User: The target is an IrrE N-terminal-like domain-containing protein.

Target sequence: MRGRDDLTAQIVAFLREIGLRVSLCALPEPTFLPGIAIEAGGLRVDPARLCHPGDLLHEAGHLAVMPPEDRRRQGARVSNDPAQEMMAIAWSWAALTHLGLAPAVVFHAGAYRGDAQWLIDTYSAGTFIALPMLQWVGMTADPARAEALGIAPYPHMRRWLRDTAGTPDDGAAA

Starting minibinder: RFLFELIFENPDSFLKFFEEFFDEIVDNPNSFKFLKLIMKKIRKKDKKFYKEFLKVFKRKMRKKRRR

The predicted pose of the binder on its target:
Amino acid sequence: MRGRDDLTAQIVAFLREIGLRVSLCALPEPTFLPGIAIEAGGLRVDPARLCHPGDLLHEAGHLAVMPPEDRRRQGARVSNDPAQEMMAIAWSWAALTHLGLAPAVVFHAGAYRGDAQWLIDTYSAGTFIALPMLQWVGMTADPARAEALGIAPYPHMRRWLRDTAGTPDDGAAA
Amino acid sequence: RFLFELIFENPDSFLKFFEEFFDEIVDNPNSFKFLKLIMKKIRKKDKKFYKEFLKVFKRKMRKKRRR
């Protein structure tokens, strides 16, 4: 049985491992998501206020899929761009799979209302919108591209942080 | 955070995404299946938005067929 603190620790360790700065500190000010603030492309986390540890993966997903220069400048509010949201959702699914976590850790009613179960059902059935976008920015590959590259396909990730402004990996590998 | 609220509040951004990644979406059966599910929700809630989607879809499909 995994408690909230154990789950938070696992997620924080993963985010640090992939190269995101994560600081544990009190956040007395209001935050958009309870217990999480974005600052200069990193995350500040208040464990006492963090209701849903999976929210860290969702916010990290936004930071992960944006260009590095935008990530470094990212303030408290991520954009209202549905494309970035869909990329962050797909990134979050890959992260849950990598960590062996239940999908409801990220896709819960507090974050997605009635959409949470729809997203879980859709991704569990292998229907991955935004996979082309993650592939375009070099973070993962669909089955055909993965075979050509000799790697595992999505939800396996080649990179957890986008490192290009959008230049595709166009098949230099045999 | 609330995917369908973001889509309904930002239809032009969604349409730009769809137009930019049209080939990738329609050529991947899983992505196209997901897009059809999203469009079903849009058709049910916002017929004007759905009509604009269909205009983009028809234009891009005609261009794709000529390639």
């Amino acid at each position: 049985m995994r408690g909230r603190d154990d789950l938070t620790a696992q997620i924080v360790a993963f985010l640090r491992e992939i190269g995101l700065r994560v600081s544990l500190c009190a956040l007395p000010e209001p935050t958009f998501l309870p217990g999480i603030a974005i600052e200069a492309g990193g995350l500040r986390v208040d464990p006492a206020r963090l209701c849903h540890p999976g929210d860290l993966l969702h916010e990290a997903g936004h930071l992960a899929v944006m260009p590095p220069e935008d990530r470094r400048r990212q303030g408290a509010r991520v954009s209202n761009d549905p494309a970035q949201e869909m990329m962050a959702i797909a990134w979050s699914w890959a992260a849950l799979t990598h960590l062996g976590l239940a999908p409801a850790v990220v896709f819960h009613a507090g974050a997605y209302r009635g959409d949470a179960q729809w997203l879980i059902d859709t991704y569990s059935a292998g229907t991955f919108i935004a996979l082309p976008m993650l592939q375009w920015v070099g973070m993962t590959a669909d089955p055909a591209r993965a075979e050509a590259l000799g790697i595992a396909p999505y939800p396996h990730m080649r990179r957890w942080l986008r490192d290009t402004a959008g230049t595709p990996d166009d098949g230099a590998a045999a | 955070r609330f995917l369908f609220e973001l889509i309904f509040e930002n239809p032009d951004s969604f349409l730009k995404f769809f137009e930019e990644f049209f080939d990738e979406i329609v050529d991947n059966p899983n992505s196209f299946k997901f897009l059809k599910l999203i469009m079903k929700k849009i058709r049910k809630k916002d017929k004007k938005f759905y009509k604009e989607f269909l205009k983009v879809f028809k234009r891009k499909m005609r261009k794709k067929r000529r390639r």

Advisor: All structures and binding changes here are computed predictions, unconfirmed by measurement.

User: Binder Ile38, in helix 3, grazes target Met86, Trp118 and Ile129, while binder Lys47, in helix 4, has no steady contact. With Ile38Phe and Lys47Leu, does the binder hold on any differently?

Advisor: Yes, it is predicted to hold on far better, and this becomes the parent sequence. Phe38 only grazes target Trp118 and Leu47 makes no steady contact, though binder Ile7 and Phe14 now meet target Pro82. The helices may settle differently, but neither mutation can be credited alone.

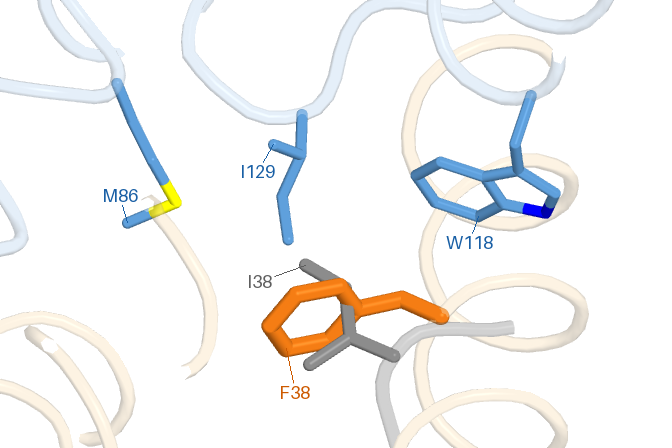
Ile38Phe, old side chain gray and new orange, with target Met86, Trp118 and Ile129 in blue. Only one of the repeated predictions is pictured each time, with dashes for its possible hydrogen bonds; the text follows the consensus of the predictions, so the two can differ.

User: Binder Asp27, in helix 2, has no lasting target contact. How would binding shift with Asp27Lys?

Advisor: It is predicted not to shift, so the parent stays. Lysine finds no partner either, which probably explains why reversing the charge matters little.

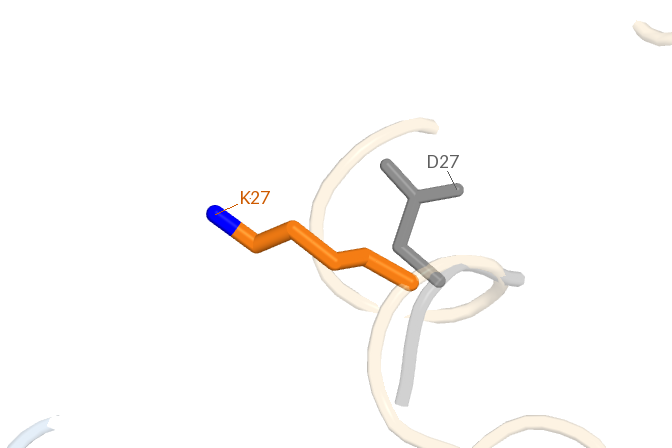
Asp27Lys, with no target residue close enough to draw.

User: Binder Phe14, in helix 2, rests against target Pro82 and Met86. Does Phe14Tyr make the binder less sticky?

Advisor: Yes, it is predicted to be less sticky and is dropped. Tyrosine keeps both contacts, but its hydroxyl may be costly to bury against these nonpolar side chains.

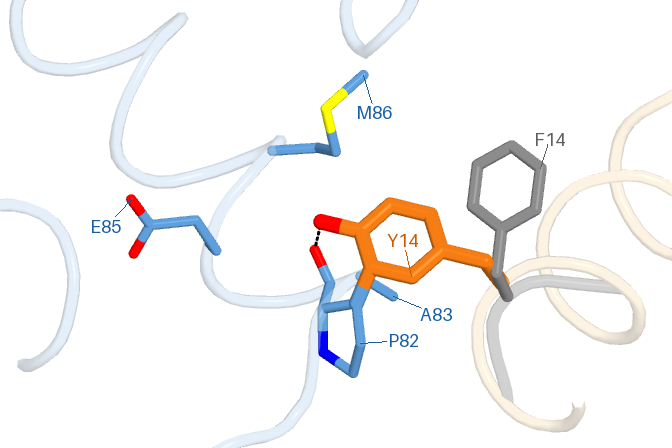
Phe14Tyr beside target Pro82 and Met86.

User: Binder Leu6, in helix 1, touches target Asn80, Pro82 and Glu85. Binder Phe34, in helix 3, covers target Trp118, Thr122, Thr127 and Ile129. Will Leu6Ile with Phe34Asp engage the target more strongly?

Advisor: No, less strongly in the prediction, so neither is kept. Ile6 retains those contacts, while Asp34 touches target Thr127 and hydrogen-bonds to the target's Phe128 backbone, which binder Ser31 releases. Merely exchanging hydrogen bonds may not repay the lost aromatic packing, though the mutations are not separated.

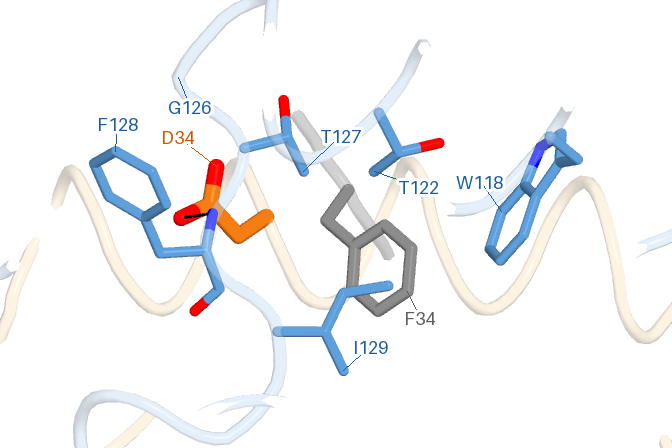
Phe34Asp beside target Trp118, Thr127 and Phe128.

User: Binder Lys33, in helix 3, leans on target Thr127. If we swap in Lys33Glu, does the hold change?

Advisor: Not really; the predicted hold is similar, and the parent stays. Glutamate touches the same threonine, suggesting that this contact needs no particular charge.

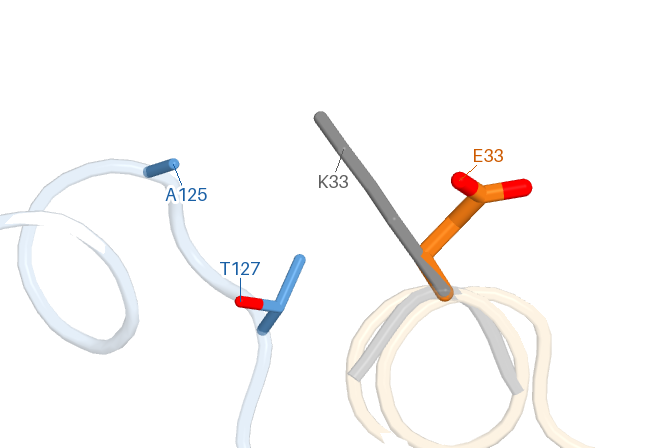
Lys33Glu beside target Ala125 and Thr127.

User: Binder Ile7, in helix 1, sits against target Pro82. How would binding shift with Ile7Ala?

Advisor: It is predicted to weaken greatly, and the variant is dropped. It cannot be placed reliably on the target, so its contacts are unknown. Isoleucine's bulk may support the interface or the binder's own fold.

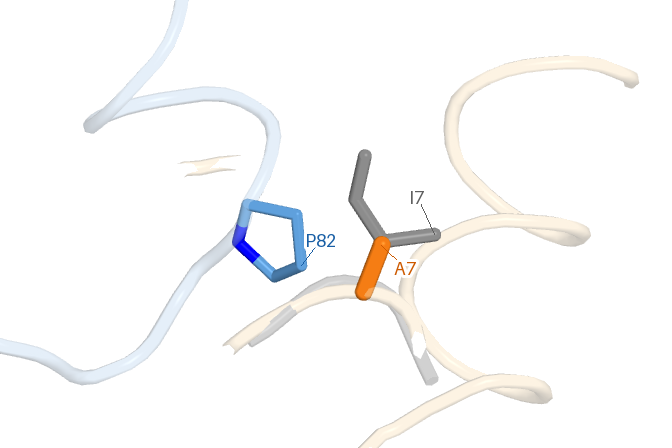
Ile7Ala beside target Pro82.

User: Binder Phe2, in the opening loop, touches target Arg113. With Phe2Leu, does the binder become less sticky?

Advisor: No, it is modelled as about equally sticky, and the parent stays. Leucine reaches target Tyr112 and Arg113, so an aromatic ring seems unnecessary here.

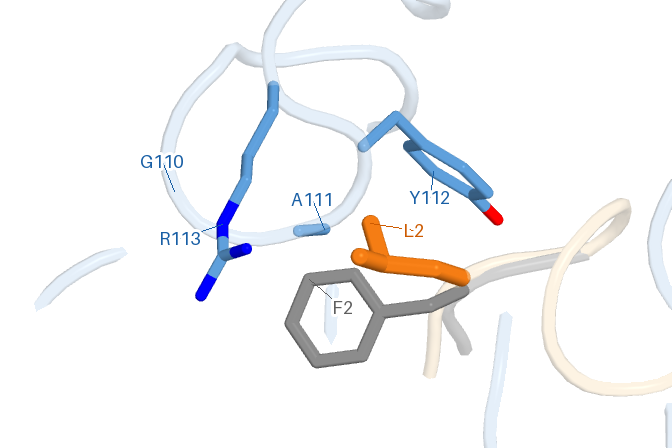
Phe2Leu beside target Tyr112 and Arg113.

User: Binder Arg1 forms a salt bridge with target Asp55 and contacts target Phe32, Leu33, Glu85 and Ala111. Binder Leu6 touches target Asn80, Pro82 and Glu85, and binder Phe17, in helix 2, meets target Ala83, Met86 and Met133. Will Arg1Ser, Leu6Ile and Phe17Met engage the target more strongly?

Advisor: Yes, more strongly by prediction, making this the parent sequence. Ser1 touches target Tyr112 and hydrogen-bonds to target Asp115, while Ile6 and Met17 keep their predecessors' partners. Binder Phe2 gains a backbone hydrogen bond with target Ala111. A reseated loop may help, but no mutation is isolated.

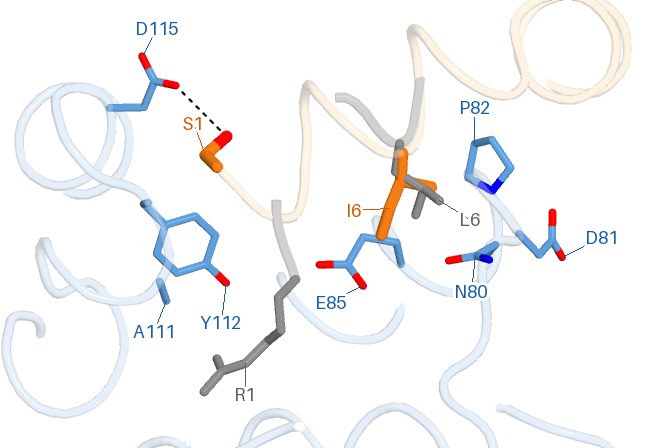
Arg1Ser and Leu6Ile, the old binder laid onto the new pose, near target Pro82, Tyr112 and Asp115.

User: Binder Phe2 now contacts target Phe32, Leu33, His58, Ala111 and Tyr112. Binder Phe14 and Met17 together cover target Pro82, Ala83, Met86 and Met133. With Phe2Gln, Phe14Tyr and Met17Leu, does the binder hold on differently?

Advisor: Yes, its predicted hold is far weaker, so all are dropped. Gln2 keeps only target Ala111 and Tyr112, Tyr14 retains its contacts, and Leu17 loses target Met86. Tyrosine probably contributes, since it is also unfavorable alone.

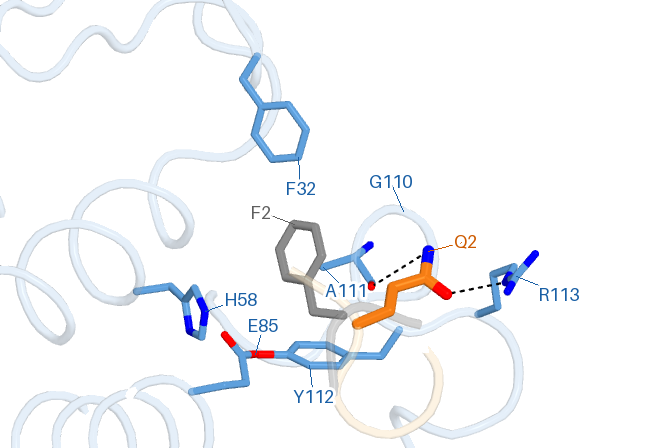
Phe2Gln near target Phe32, His58, Ala111 and Tyr112.

User: Binder Phe34 covers the target patch around Trp118, Tyr123 and Ile129. Binder Lys41, also in helix 3, touches that tryptophan and forms a salt bridge with target Asp115. How would binding shift with Phe34Asp and Lys41Glu?

Advisor: It is expected to stay about level, so the parent remains. Asp34 again touches target Thr127 and bonds to the target's Phe128 backbone, while Glu41 keeps the tryptophan but loses the bridge. New hydrogen bonds, including binder Asn28 to target Asp142, may offset the losses.

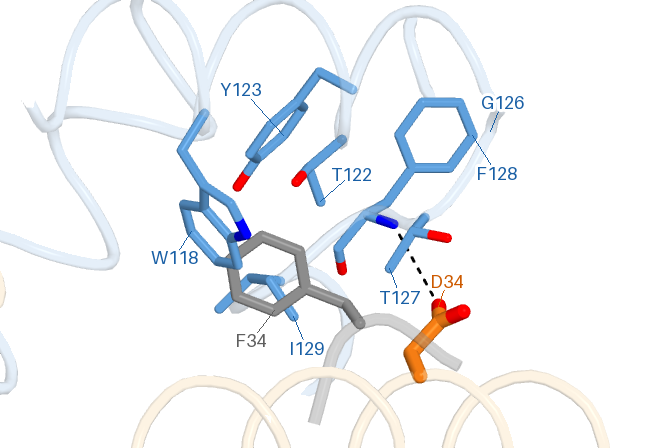
Phe34Asp near target Trp118, Tyr123, Thr127 and Phe128.

User: Binder Phe2 still lies against the target's Phe32, Leu33, His58, Ala111 and Tyr112. In binder helix 3, Asn30 touches target Gly126 and Leu37 grazes target Trp118 and Thr122. Do Phe2Gly, Asn30Gln and Leu37Ile make it less sticky?

Advisor: No, it is predicted to be stickier and becomes the parent sequence. Gly2 makes little contact, Gln30 reaches target Phe128 and Pro143, and Ile37 settles against target Trp118. Better packing along helix 3 may outweigh the lost ring, though individual contributions are unclear.

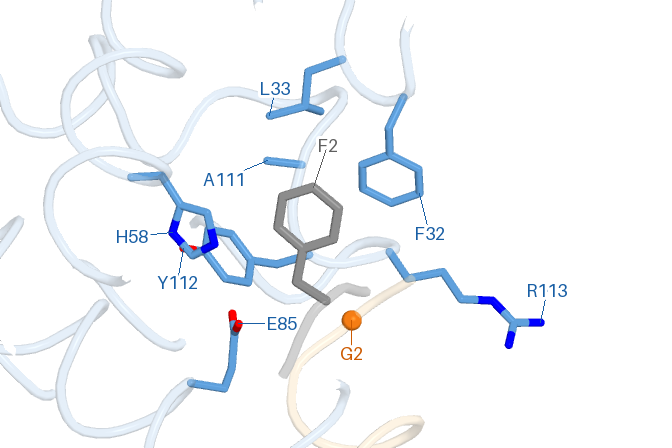
Phe2Gly near target Phe32, His58, Tyr112 and Arg113.

User: Binder Phe34 now touches target Trp118, Thr122, Thr127, Phe128 and Ile129. Will Phe34Asp alone let the binder engage more strongly?

Advisor: Yes, more strongly in the prediction, and this becomes the parent sequence. Asp34 touches target Thr127 and hydrogen-bonds to the target's Phe128 backbone, while binder Ile25, Ile37 and Phe38 gain target Pro132, Thr127 and Met86, respectively. A carboxylate suits a backbone NH, and the smaller side chain may let neighbors settle closer. The earlier Asp34 variants make that bond without improving, so the benefit probably depends on the surrounding sequence.

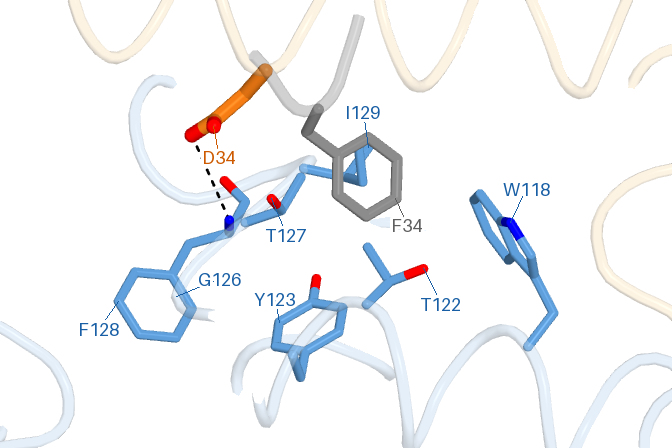
Phe34Asp beside target Thr127, Phe128 and Ile129.

User: Binder Lys41 pairs with target Asp115 and touches target Trp118. If we swap in Lys41Glu alone, does the hold change?

Advisor: Not really, according to the prediction, and the parent stays. Glu41 hydrogen-bonds to the tryptophan, and binder Leu3 and Phe4 gain backbone hydrogen bonds to target Asp115, perhaps replacing the salt bridge.

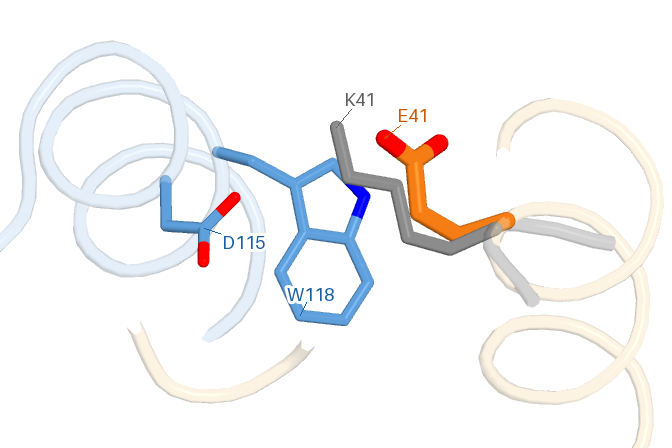
Lys41Glu beside target Asp115 and Trp118.

User: Binder Leu3, in helix 1, touches target Ile89. In binder helix 2, Ser13 hydrogen-bonds to target Asp81, Phe14 meets target Met86, and both touch target Pro82. How would binding shift with Leu3Val, Ser13Gly and Phe14Val?

Advisor: It is predicted to weaken sharply, so none is kept. Val3 adds target Tyr112 and Asp115, but Gly13 loses the hydrogen bond and Val14 loses the methionine. Binder Ile6 and Asn10 also release target Asn80. Smaller side chains probably loosen this patch, and glycine may destabilize the helix.

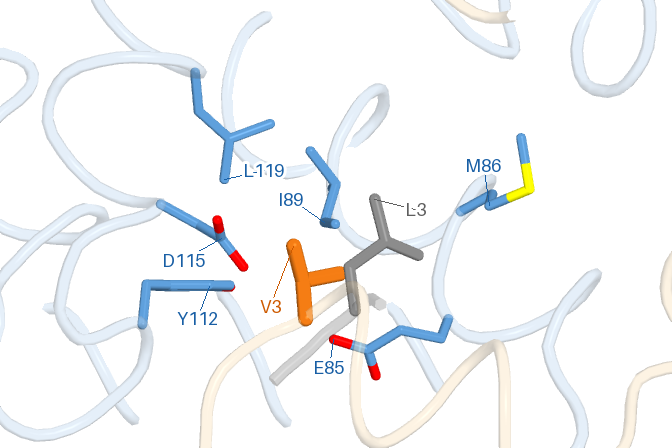
Leu3Val near target Ile89, Tyr112 and Asp115.

User: Binder Phe21, in helix 2, rests on target Met133 and Trp136, and binder Lys41 contacts target Asp115 and Trp118. Do Phe21Leu and Lys41Gln make the binder less sticky?

Advisor: No, predicted stickiness is about equal, so the parent stays. Leu21 keeps both partners, suggesting that a smaller hydrophobic group can serve. Gln41 trades the salt bridge for a hydrogen bond to target Trp118.

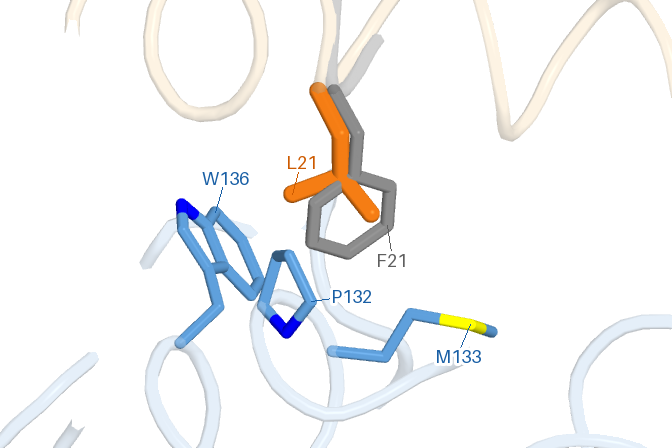
Phe21Leu beside target Pro132, Met133 and Trp136.

User: Binder Phe4, in helix 1, lies on target Asp115 and Trp118. Binder Glu24, in helix 2, grazes target Trp136, and binder Asp34 contacts target Thr127 and Phe128. Will Phe4Ala, Glu24Tyr and Asp34Asn engage the target more strongly?

Advisor: No, far less strongly by prediction, and they are dropped. No dependable bound arrangement emerges, so contacts cannot explain the result. Removing the ring from target Trp118 is one plausible cause.

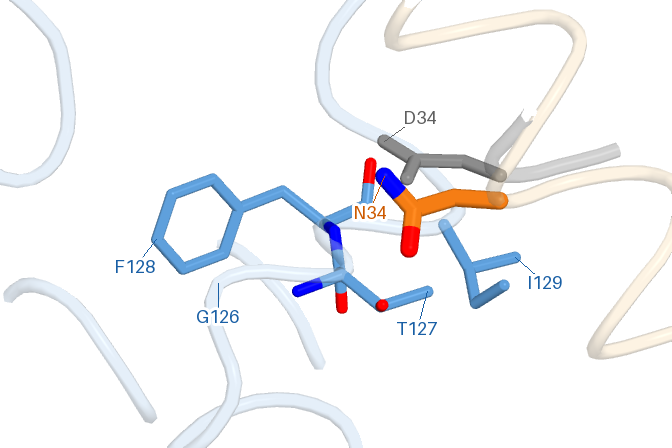
Asp34Asn, the variant laid onto the parent's pose, near target Thr127 and Phe128.

User: Binder Asp34 bonds to the target's Phe128 backbone, and binder Phe38 now touches target Met86 and Ile129. With Asp34Phe and Phe38Leu, does the binder hold on differently?

Advisor: Yes, its predicted hold falls steeply, and the parent stays. Phe34 regains the patch around target Trp118 but loses the hydrogen bond, while Leu38 only brushes target Ile129. This reverses a favorable mutation, and looser packing at position 38 may add to the cost.

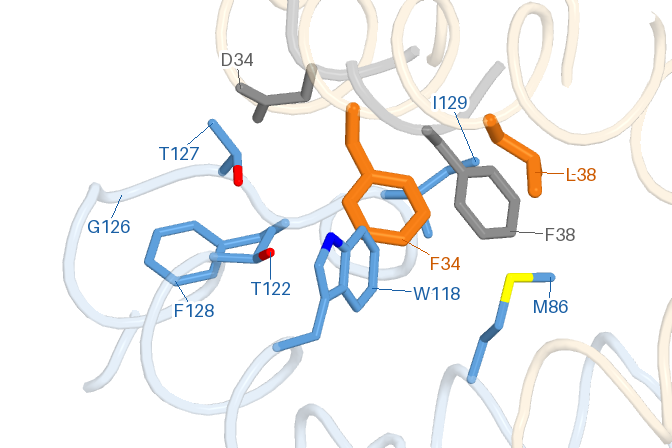
Asp34Phe and Phe38Leu near target Met86, Trp118, Phe128 and Ile129.

User: Binder Leu3 touches target Ile89, and binder Lys41 contacts target Asp115 and Trp118. How would binding shift with Leu3Phe and Lys41Ile?

Advisor: It is predicted to weaken, so neither is kept. Phe3 adds target Met86, Asp115, Trp118 and Leu119, and Ile41 keeps the tryptophan. However, the salt bridges from binder positions 41 and 45 to target Asp115 vanish, and binder Phe38 loses target Met86. The larger ring may displace useful packing, though its effect is not isolated.

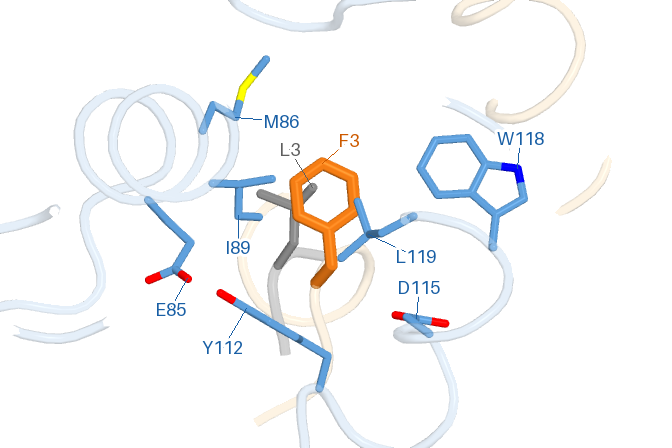
Leu3Phe near target Met86, Ile89, Trp118 and Leu119.

User: Which design comes out best, and what does this target want?

Advisor: The best carries Arg1Ser, Phe2Gly, Leu6Ile, Phe17Met, Asn30Gln, Phe34Asp, Leu37Ile, Ile38Phe and Lys47Leu. It is predicted to bind far better than the start, with a confidently modelled interface.

Final sequence: SGLFEIIFENPDSFLKMFEEFFDEIVDNPQSFKDLKIFMKKIRKKDLKFYKEFLKVFKRKMRKKRRR

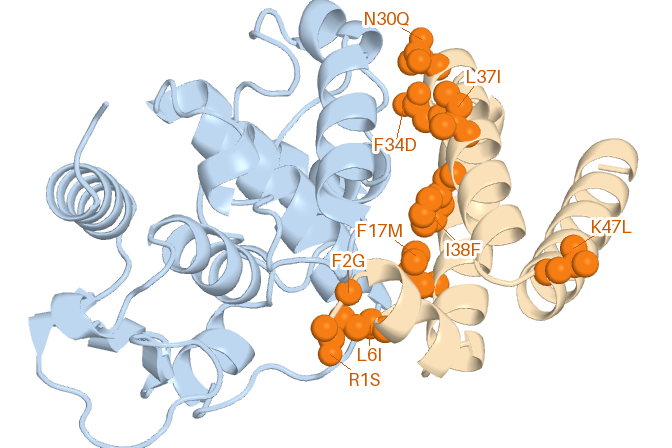
The final complex, target pale blue and binder pale orange, with side chains that differ from the start as orange spheres.

The predictions favor hydrophobic cover for the target's Pro82, Met86, Ile129, Met133 and Trp136, supplied by the binder's Ile6, Phe14, Met17, Phe21 and Phe38. Binder Leu3 and Phe4 extend that cover to target Ile89 and Trp118.

Polar anchors complete the modelled interface: binder Asn10 and Ser13 bond to target Asn80 and Asp81, binder Asn28 to target Asp142, and binder Asp34 to the target's Phe128 backbone, though that aspartate is favored only in the later parent sequence. Binder Lys41 and Lys45 pair with target Asp115, but position 41 also tolerates glutamate or glutamine, and position 2 needs no ring.

The predictions argue against tyrosine at binder position 14 and alanine at 7. Less certainly, because those mutations come in groups, they also disfavor shrinking positions 4, 13, 14 or 38, and pairing a bulkier position 3 with a nonpolar 41.